Student: The target is a GntR family transcriptional regulator from Bacillus: MELFKRTNLDKTELLLLYIMKELEADKAPVKLSYNQLQDYLRANRNTTSKAIKGLKEQGLLSVTVGQGKASNTYQLILGTKV

The starting antibody Fv is: VH: QVQLQESGPGLVKPSETLSLTCTVSGFSVSDYYSHWVRQAPGKGLEWLGVISTEGKTKYNTPFTSRLTISVDTSKNQFSLKLSSVTAADTAVYYCAREGRFALEHWGQGTLVTVSS VL: EIVLTQSPDFQSVTPKEKVTITCRASQSVINLLHWYQQKPDQSPKLLIKHAEFLQSGIPSRFSGSGSGTDFTLTINSLEAEDAATYYCQQRLELPLTFGQGTKLEIK

The predicted pose of the binder on its target:
């Protein structure tokens, strides 16, 4: 509930956050293809890209771009606990 | 319109308690993290502490024994008390509302001078 | 505690010139760094959050970049009203910490 009050995320962004939490991307970076993300989100590429950008803008996700055709690496950044 | 306004005495005697109130409007204090930041004359910004939407607090290390931040939801206010003040506590004190992990809205600041 | 060191401490600049201010963190803060502007006798104002995201209402001449330990605030064509002190601030961990500030004066 704290995260909802601290952020302004839409439904797709919330789902992406939950997916990354379930994959433990807050504990160690996770390599994922766009196809995997689209499958998890049940969304097309454009919607998936917007959700990733939304989490980046709010400082919840860091993306390291893969070299060449390699998959990107994602790190979930949860808010500082009080 | 989102507004924050600091209020309290501008002069405090050494060893006494500095007490400030931030009155907010345009939002509920129960919906956002509330911060206190100070700035000594001619110096930089120093973060003092935060109170969460659940009433949990975290204070900057030098202040853990002297600082209390509290909230009064019925008055839409949050407050700062700093005990045992010295001249080193002379500063402009700002209240600020956190949004999306940044201090998006600030009060105008109030100068508090610690002097005999 | 994460220490932020800004450079320069002070700069006197001519209008219309490009200004670059840097912020170096004592450890990686990923992209969790904000920039604030404080004009004389005013409260700080958020300019950029999370290294690069310009706040609504801030002129496009302001931009931010960087990740890890090294961050830059750029003003592409300085205006007279940009005379202010600029602070970086990290939000990776508590306590929140600010850089010491960079004061810009207009010639």
């Amino acid at each position: 509930m704290e995260l909802f009050k601290r952020t302004n995320l839409d439904k797709t962004e919330l789902l992406l956050l939950y997916i990354m939490k379930e994959l433990e991307a807050d504990k160690a970076p996770v390599k994922l293809s766009y196809n995997q993300l689209q499958d998890y989100l049940r969304a097309n590429r454009n919607t998936t890209s917007k959700a990733i950008k939304g989490l980046k803008e709010q400082g919840l996700l860091s993306v390291t771009v893969g070299q060449g055709k390699a998959s990107n690496t994602y790190q979930l950044i949860l808010g500082t606990k009080v | 319109q989102v507004q924050l306004q600091e209020s309290g005495p501008g002069l405090v005697k050494p060893s006494e308690t500095l007490s400030l109130t931030c009155t907010v409007s345009g939002f509920s204090v129960s919906d956002y993290y509330s911060h206190w930041v100070r700035q000594a004359p001619g110096k930089g910004l120093e973060w003092l502490g935060v109170i969460s939407t659940e009433g949990k607090t975290k204070y900057n290390t030098p202040f853990t024994s002297r600082l209390t931040i509290s909230v009064d939801t019925s008055k839409n206010q949050f407050s700062l008390k700093l005990s045992s003040v010295t001249a080193a506590d002379t500063a402009v004190y700002y209240c600020a509302r956190e949004g999306r992990f940044a201090l998006e809205h600030w009060g105008q600041g109030t100068l508090v001078t610690v002097s005999s | 505690e994460i220490v932020l060191t800004q450079s320069p401490d002070f700069q006197s600049v001519t209008p219309k010139e490009k200004v670059t201010i840097t912020c170096r963190a004592s450890q990686s803060v990923i992209n969790l760094l904000h920039w604030y502007q404080q004009k004389p006798d005013q409260s700080p104002k958020l300019l950029i959050k999370h290294a690069e995201f310009l706040q609504s209402g801030i002129p496009s001449r302001f931009s931010g970049s960087g990740s890890g330990t090294d961050f830059t605030l750029t003003i592409n064509s300085l205006e007279a009203e940009d005379a202010a002190t600029y602070y970086c601030q990290q939000r990776l961990e508590l306590p929140l910490t600010f850089g010491q500030g960079t004061k810009l004066e207009i010639k």

All structures and changes in binding here are predictions, not measurements.

Numbering sequentially along the heavy chain (HC) and light chain (LC), what do HC Phe101→Tyr and LC Leu32→Gln do together?

Tutor: They give a predicted gain, and both are kept. HC Phe101 rests against target Arg6, Thr7, Leu60 and Gly79, whereas tyrosine hydrogen-bonds to the backbone of target Ile77 and Leu78. LC Gln32 retains leucine's contacts with target Gly59 and Ile77 and adds a hydrogen bond to the Gly59 backbone. Either substitution could be responsible.

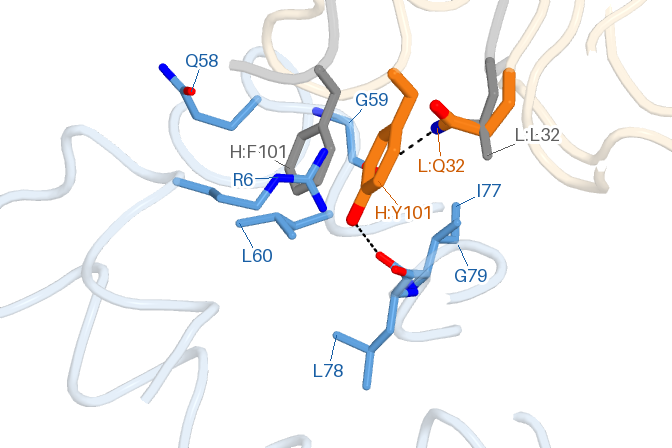
HC Phe101→Tyr and LC Leu32→Gln, with old side chains gray, new ones orange, and target residues including Gly59, Ile77 and Leu78 blue. Throughout, dashed lines are the polar contacts of just the one model drawn; the text counts only contacts that most of the models share.

Student: What about HC Arg100→Gln?

Tutor: That is a predicted loss, so arginine stays. It hydrogen-bonds to target Gln58 and the Arg6 backbone. Glutamine bonds to Arg6 but gives up the Gln58 bond and a contact with target Thr7, which may matter in this setting.

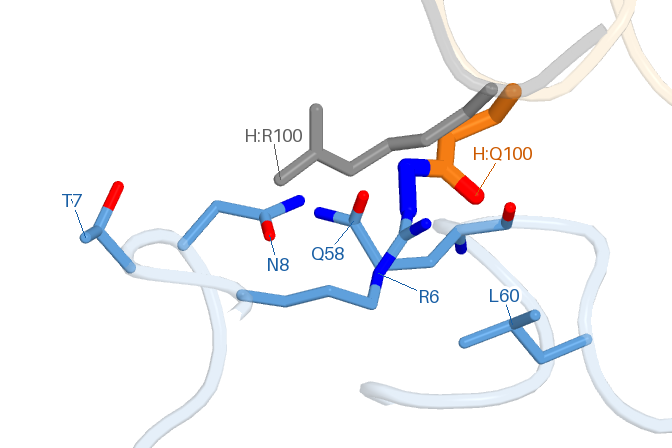
HC Arg100→Gln beside target Arg6, Thr7 and Gln58.

Student: And LC Arg91→Ser?

Tutor: A predicted gain makes this the best design so far. Arginine bonds to the backbone of target Thr80 but sits near target Arg6, another positive charge. Serine makes no lasting contact, so relief of repulsion is a plausible reason. A salt bridge also appears between LC Glu52 and target Lys56.

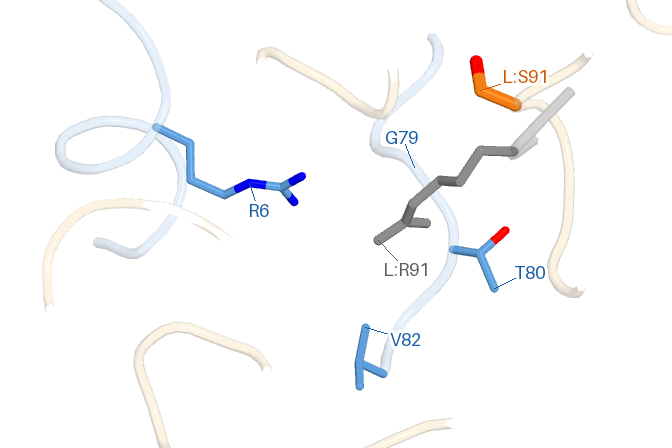
LC Arg91→Ser near target Arg6 and Thr80.

Student: What happens on reverting with HC Tyr101→Phe?

Tutor: Predicted binding is essentially unchanged, and tyrosine stays. Its hydrogen bond, now to the backbone of target Thr80, is exchanged for packing against target Arg6 and Gly79. The hydroxyl seems dispensable in this background.

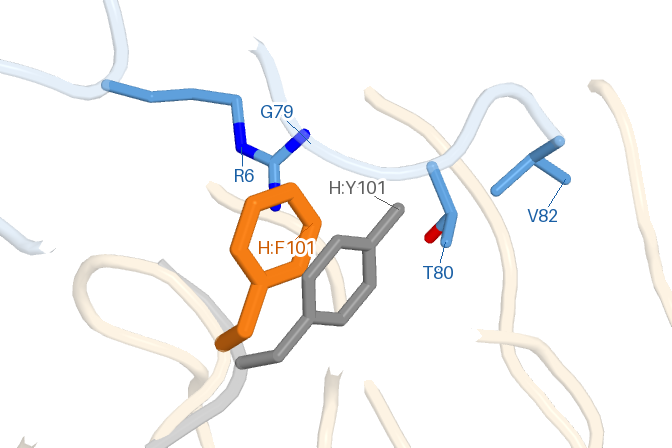
HC Tyr101→Phe with target Arg6, Gly79 and Thr80.

Student: How does LC Leu94→Ser fare?

Tutor: It brings a predicted loss. Leucine, in the third LC binding loop, lies against target Thr80. Serine makes a backbone hydrogen bond with target Lys81, but HC Tyr33, Val50 and Ser52 all lose contact with target Val82. Leucine may help hold the target's tail against the antibody.

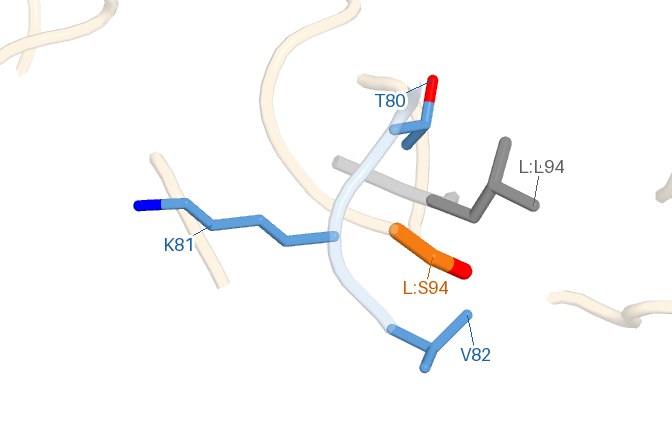
LC Leu94→Ser beside target Thr80, Lys81 and Val82.

Student: What does LC Ile30→Asn do?

Tutor: The variant shows a predicted loss. Isoleucine, in the first LC loop, meets target Ile77, while asparagine touches target Ser62 instead. Giving up a hydrophobic pairing is the likely cost.

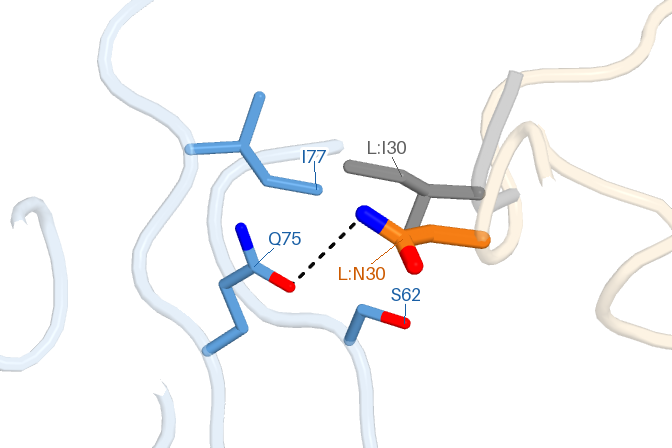
LC Ile30→Asn near target Ser62 and Ile77.

Student: And LC Ile30→Gln?

Tutor: Again a loss is predicted, so isoleucine remains. Glutamine does reach target Ile77, which suggests that touching it is not enough: a polar amide probably suits that surface less well than a branched hydrocarbon.

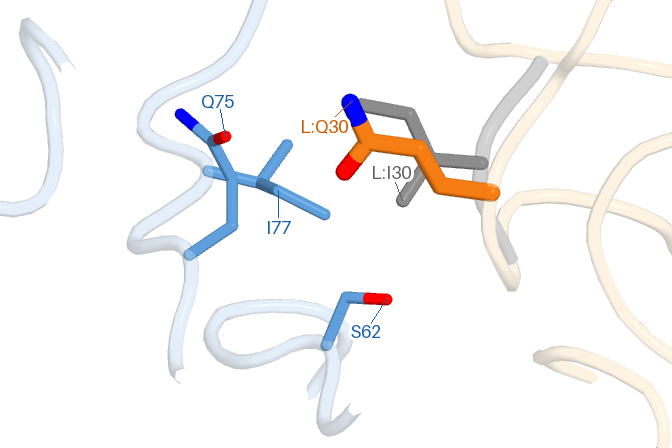
LC Ile30→Gln with target Ser62, Gln75 and Ile77.

Student: What comes of LC Leu94→Asp?

Tutor: A predicted loss, leaving leucine in place. Aspartate still touches target Thr80, but HC Val50 parts from target Val82, as it does in the serine variant. Both polar replacements seem to loosen this nonpolar patch.

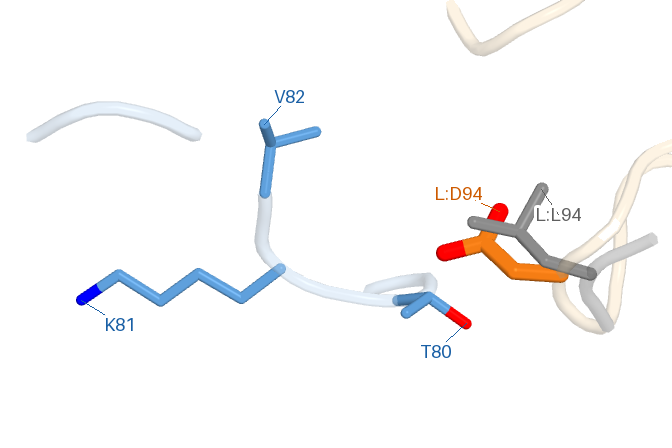
LC Leu94→Asp near target Thr80 and Val82.

Student: How about LC His50→Arg?

Tutor: This is a predicted loss. From the second LC loop, histidine hydrogen-bonds to the backbone of target Glu57 and Gly59, whereas arginine merely rests on Gly59. LC Asn31 and Gln32 also lose their bonds to the target backbone, and the LC Glu52 salt bridge goes. The longer side chain apparently fits this network poorly, despite new HC contacts elsewhere.

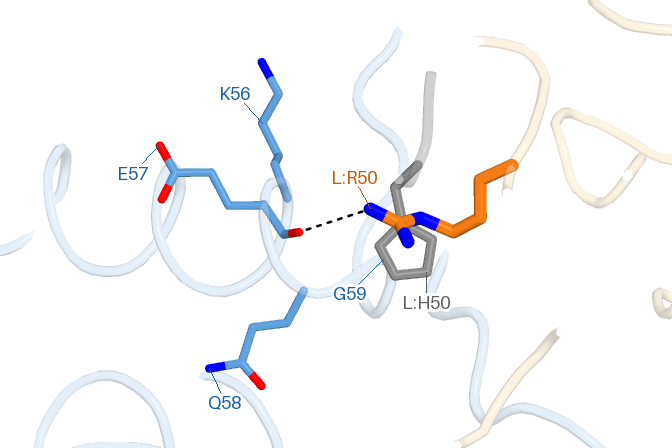
LC His50→Arg beside target Glu57, Gln58 and Gly59.

Student: What if HC Asp31→Ser is combined with LC Asn31→Phe?

Tutor: The predicted loss is large, and neither is kept. HC position 31 has no persistent target contact with either residue. LC Asn31 hydrogen-bonds to the backbone of target Leu61, while phenylalanine spreads over target Gly59, Leu61, Ser62 and Ile77 without that bond. The salt bridge to target Lys56 also disappears. The LC substitution looks the likelier cause, though no variant separates the two.

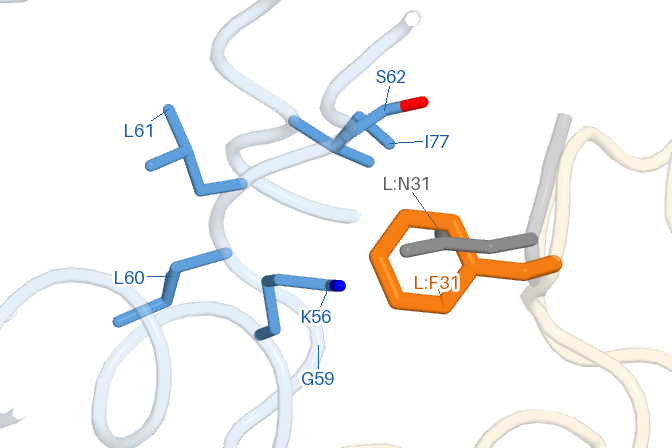
LC Asn31→Phe among target Gly59, Leu61, Ser62 and Ile77.

Student: What does LC Ser91→His give?

Tutor: A predicted gain, and histidine is carried forward. Where serine has no stable contact, histidine only grazes target Thr80. HC Arg100 gains a backbone hydrogen bond with target Arg6, while LC Leu92 loses one to Thr80. These contacts do not clearly explain the result.

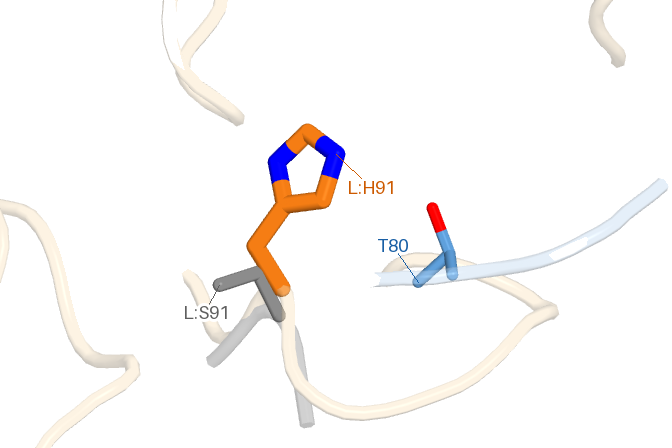
LC Ser91→His next to target Thr80.

Student: And LC Phe53→His?

Tutor: The prediction is a loss. Phenylalanine lies across target Lys53, Lys56 and Glu57, and histidine keeps only the latter two. The larger, less polar ring probably covers the hydrocarbon stretches of those charged side chains better.

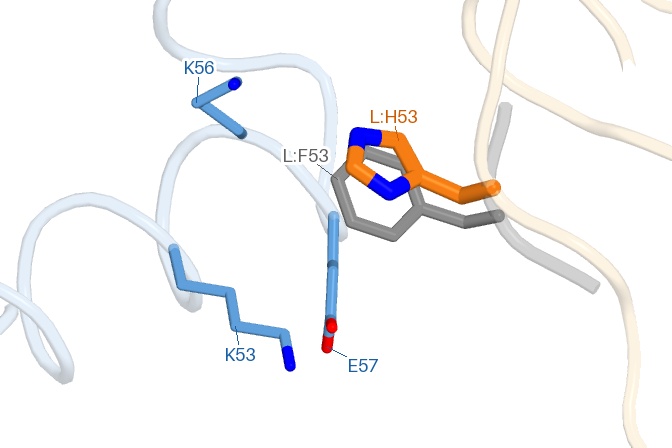
LC Phe53→His against target Lys53, Lys56 and Glu57.

Student: How does HC Tyr33→Asn turn out?

Tutor: As a predicted loss. Tyrosine, in the first HC loop, hydrogen-bonds to target Glu2 and nestles against Glu2, Arg6 and Val82. Asparagine just brushes Val82 and appears too short to span both ends of the target chain.

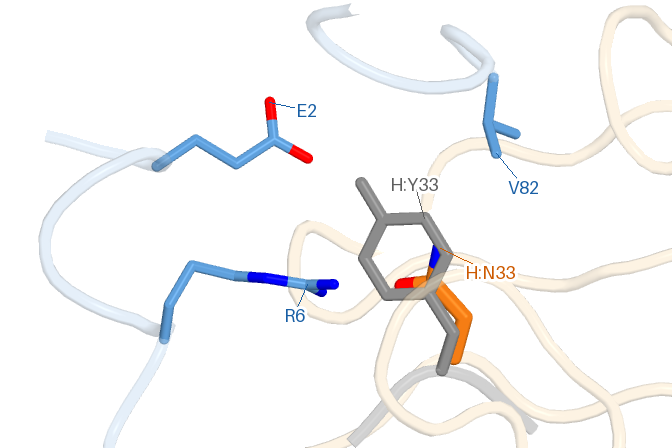
HC Tyr33→Asn with target Glu2, Arg6 and Val82.

Student: What about LC Gln32→Asn?

Tutor: It leads to a predicted loss. Glutamine bonds to the backbone of target Gly59 and leans on target Ile77, while asparagine scarcely reaches either. The amide is the same but the side chain is one carbon shorter, so reach seems to matter.

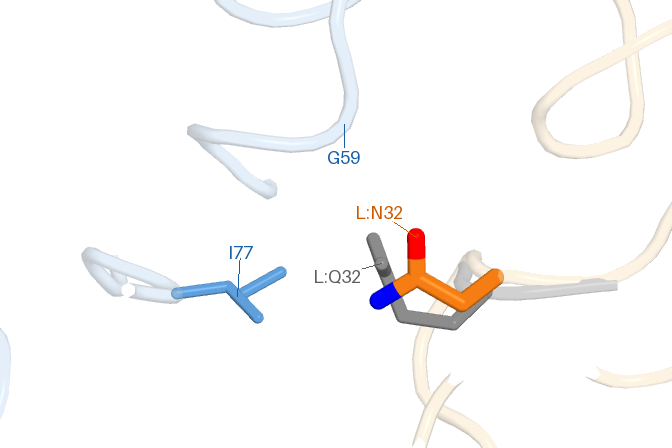
LC Gln32→Asn near target Gly59 and Ile77.

Student: And LC His50→Thr?

Tutor: With a loss predicted, histidine stays. Threonine only skims target Lys56, Glu57 and Gly59, making neither of histidine's bonds to the backbone. Since both a longer and a smaller residue lose them, the ring's placement of its nitrogens is probably what counts.

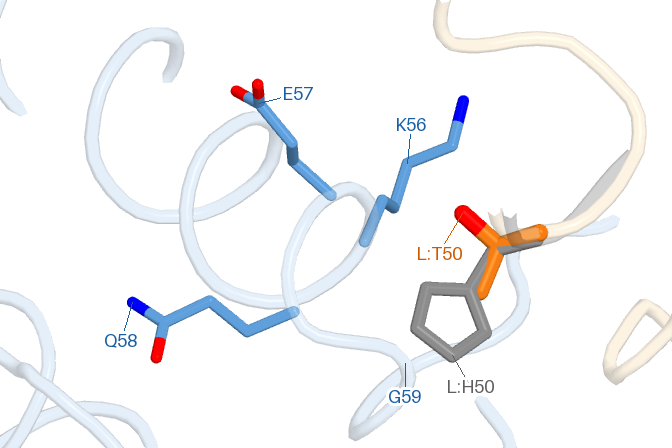
LC His50→Thr beside target Lys56, Glu57 and Gly59.

Student: What does HC Arg100→Gln do on the best design so far?

Tutor: This time it yields a predicted gain and is kept. Both residues make a backbone-to-backbone hydrogen bond with target Arg6 and touch target Gln58. Elsewhere, LC Ile30, Asn31 and Lys49 pick up contacts with target Gln75, Ser62 and Glu57, respectively. The earlier loss comes with arginine rather than histidine at LC 91, a setting in which HC Arg100 has a hydrogen bond to Gln58 to lose. Here it has none, which may explain the reversal.

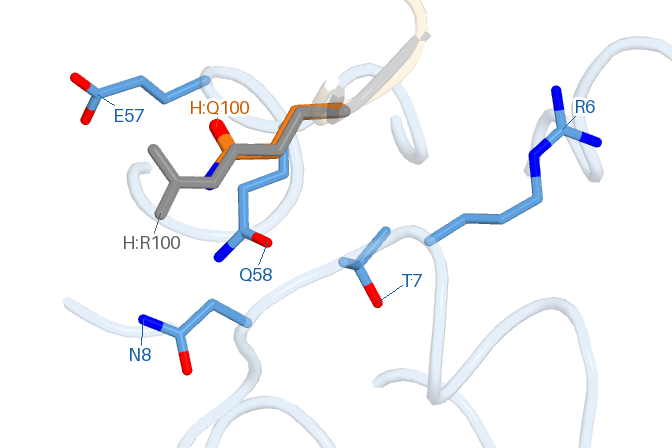
HC Arg100→Gln with target Arg6, Glu57 and Gln58.

Student: Which design is best overall?

Tutor: That last variant, with a large predicted gain over the start. It carries HC Arg100→Gln, HC Phe101→Tyr, LC Leu32→Gln and LC Arg91→His, and its interface is modelled with confidence.

Its sequence is: VH: QVQLQESGPGLVKPSETLSLTCTVSGFSVSDYYSHWVRQAPGKGLEWLGVISTEGKTKYNTPFTSRLTISVDTSKNQFSLKLSSVTAADTAVYYCAREGQYALEHWGQGTLVTVSS VL: EIVLTQSPDFQSVTPKEKVTITCRASQSVINQLHWYQQKPDQSPKLLIKHAEFLQSGIPSRFSGSGSGTDFTLTINSLEAEDAATYYCQQHLELPLTFGQGTKLEIK

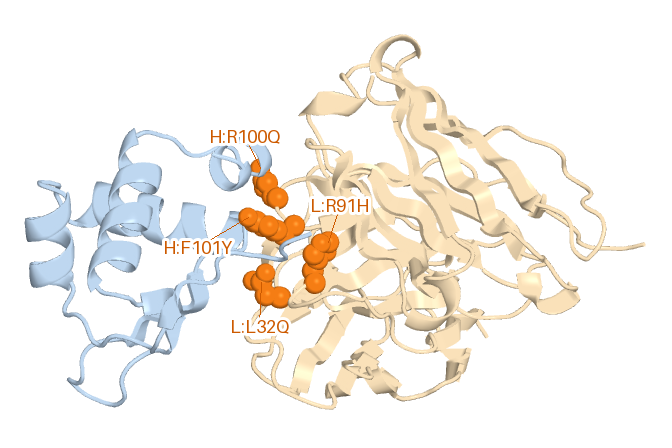
The whole final complex, with the target pale blue, the antibody pale orange and side chains that differ from the start as orange spheres.

Student: So what does this target want from a binder?

Tutor: The predictions favor polar side chains sized to reach its exposed backbone: LC His50 for target Glu57 and Gly59, LC Gln32 for Gly59, and probably LC Asn31 for target Leu61.

Around these they favor hydrophobic or aromatic packing: LC Ile30 on target Ile77, LC Leu94 on target Thr80, LC Phe53 across target Lys53, Lys56 and Glu57, and HC Tyr33 against target Glu2, Arg6 and Val82. Tyrosine and phenylalanine serve about equally at HC 101. Salt bridges from HC Glu98 to target Arg6 and LC Glu52 to target Lys56 are also modelled, though no variant tests them directly.

Near target Arg6, the predictions favor less positive charge, with histidine at LC 91 and, once that is present, glutamine at HC 100. They argue against arginine at LC 50 or 91, polar replacements at LC 30 or 94, and smaller side chains where a contact depends on reach.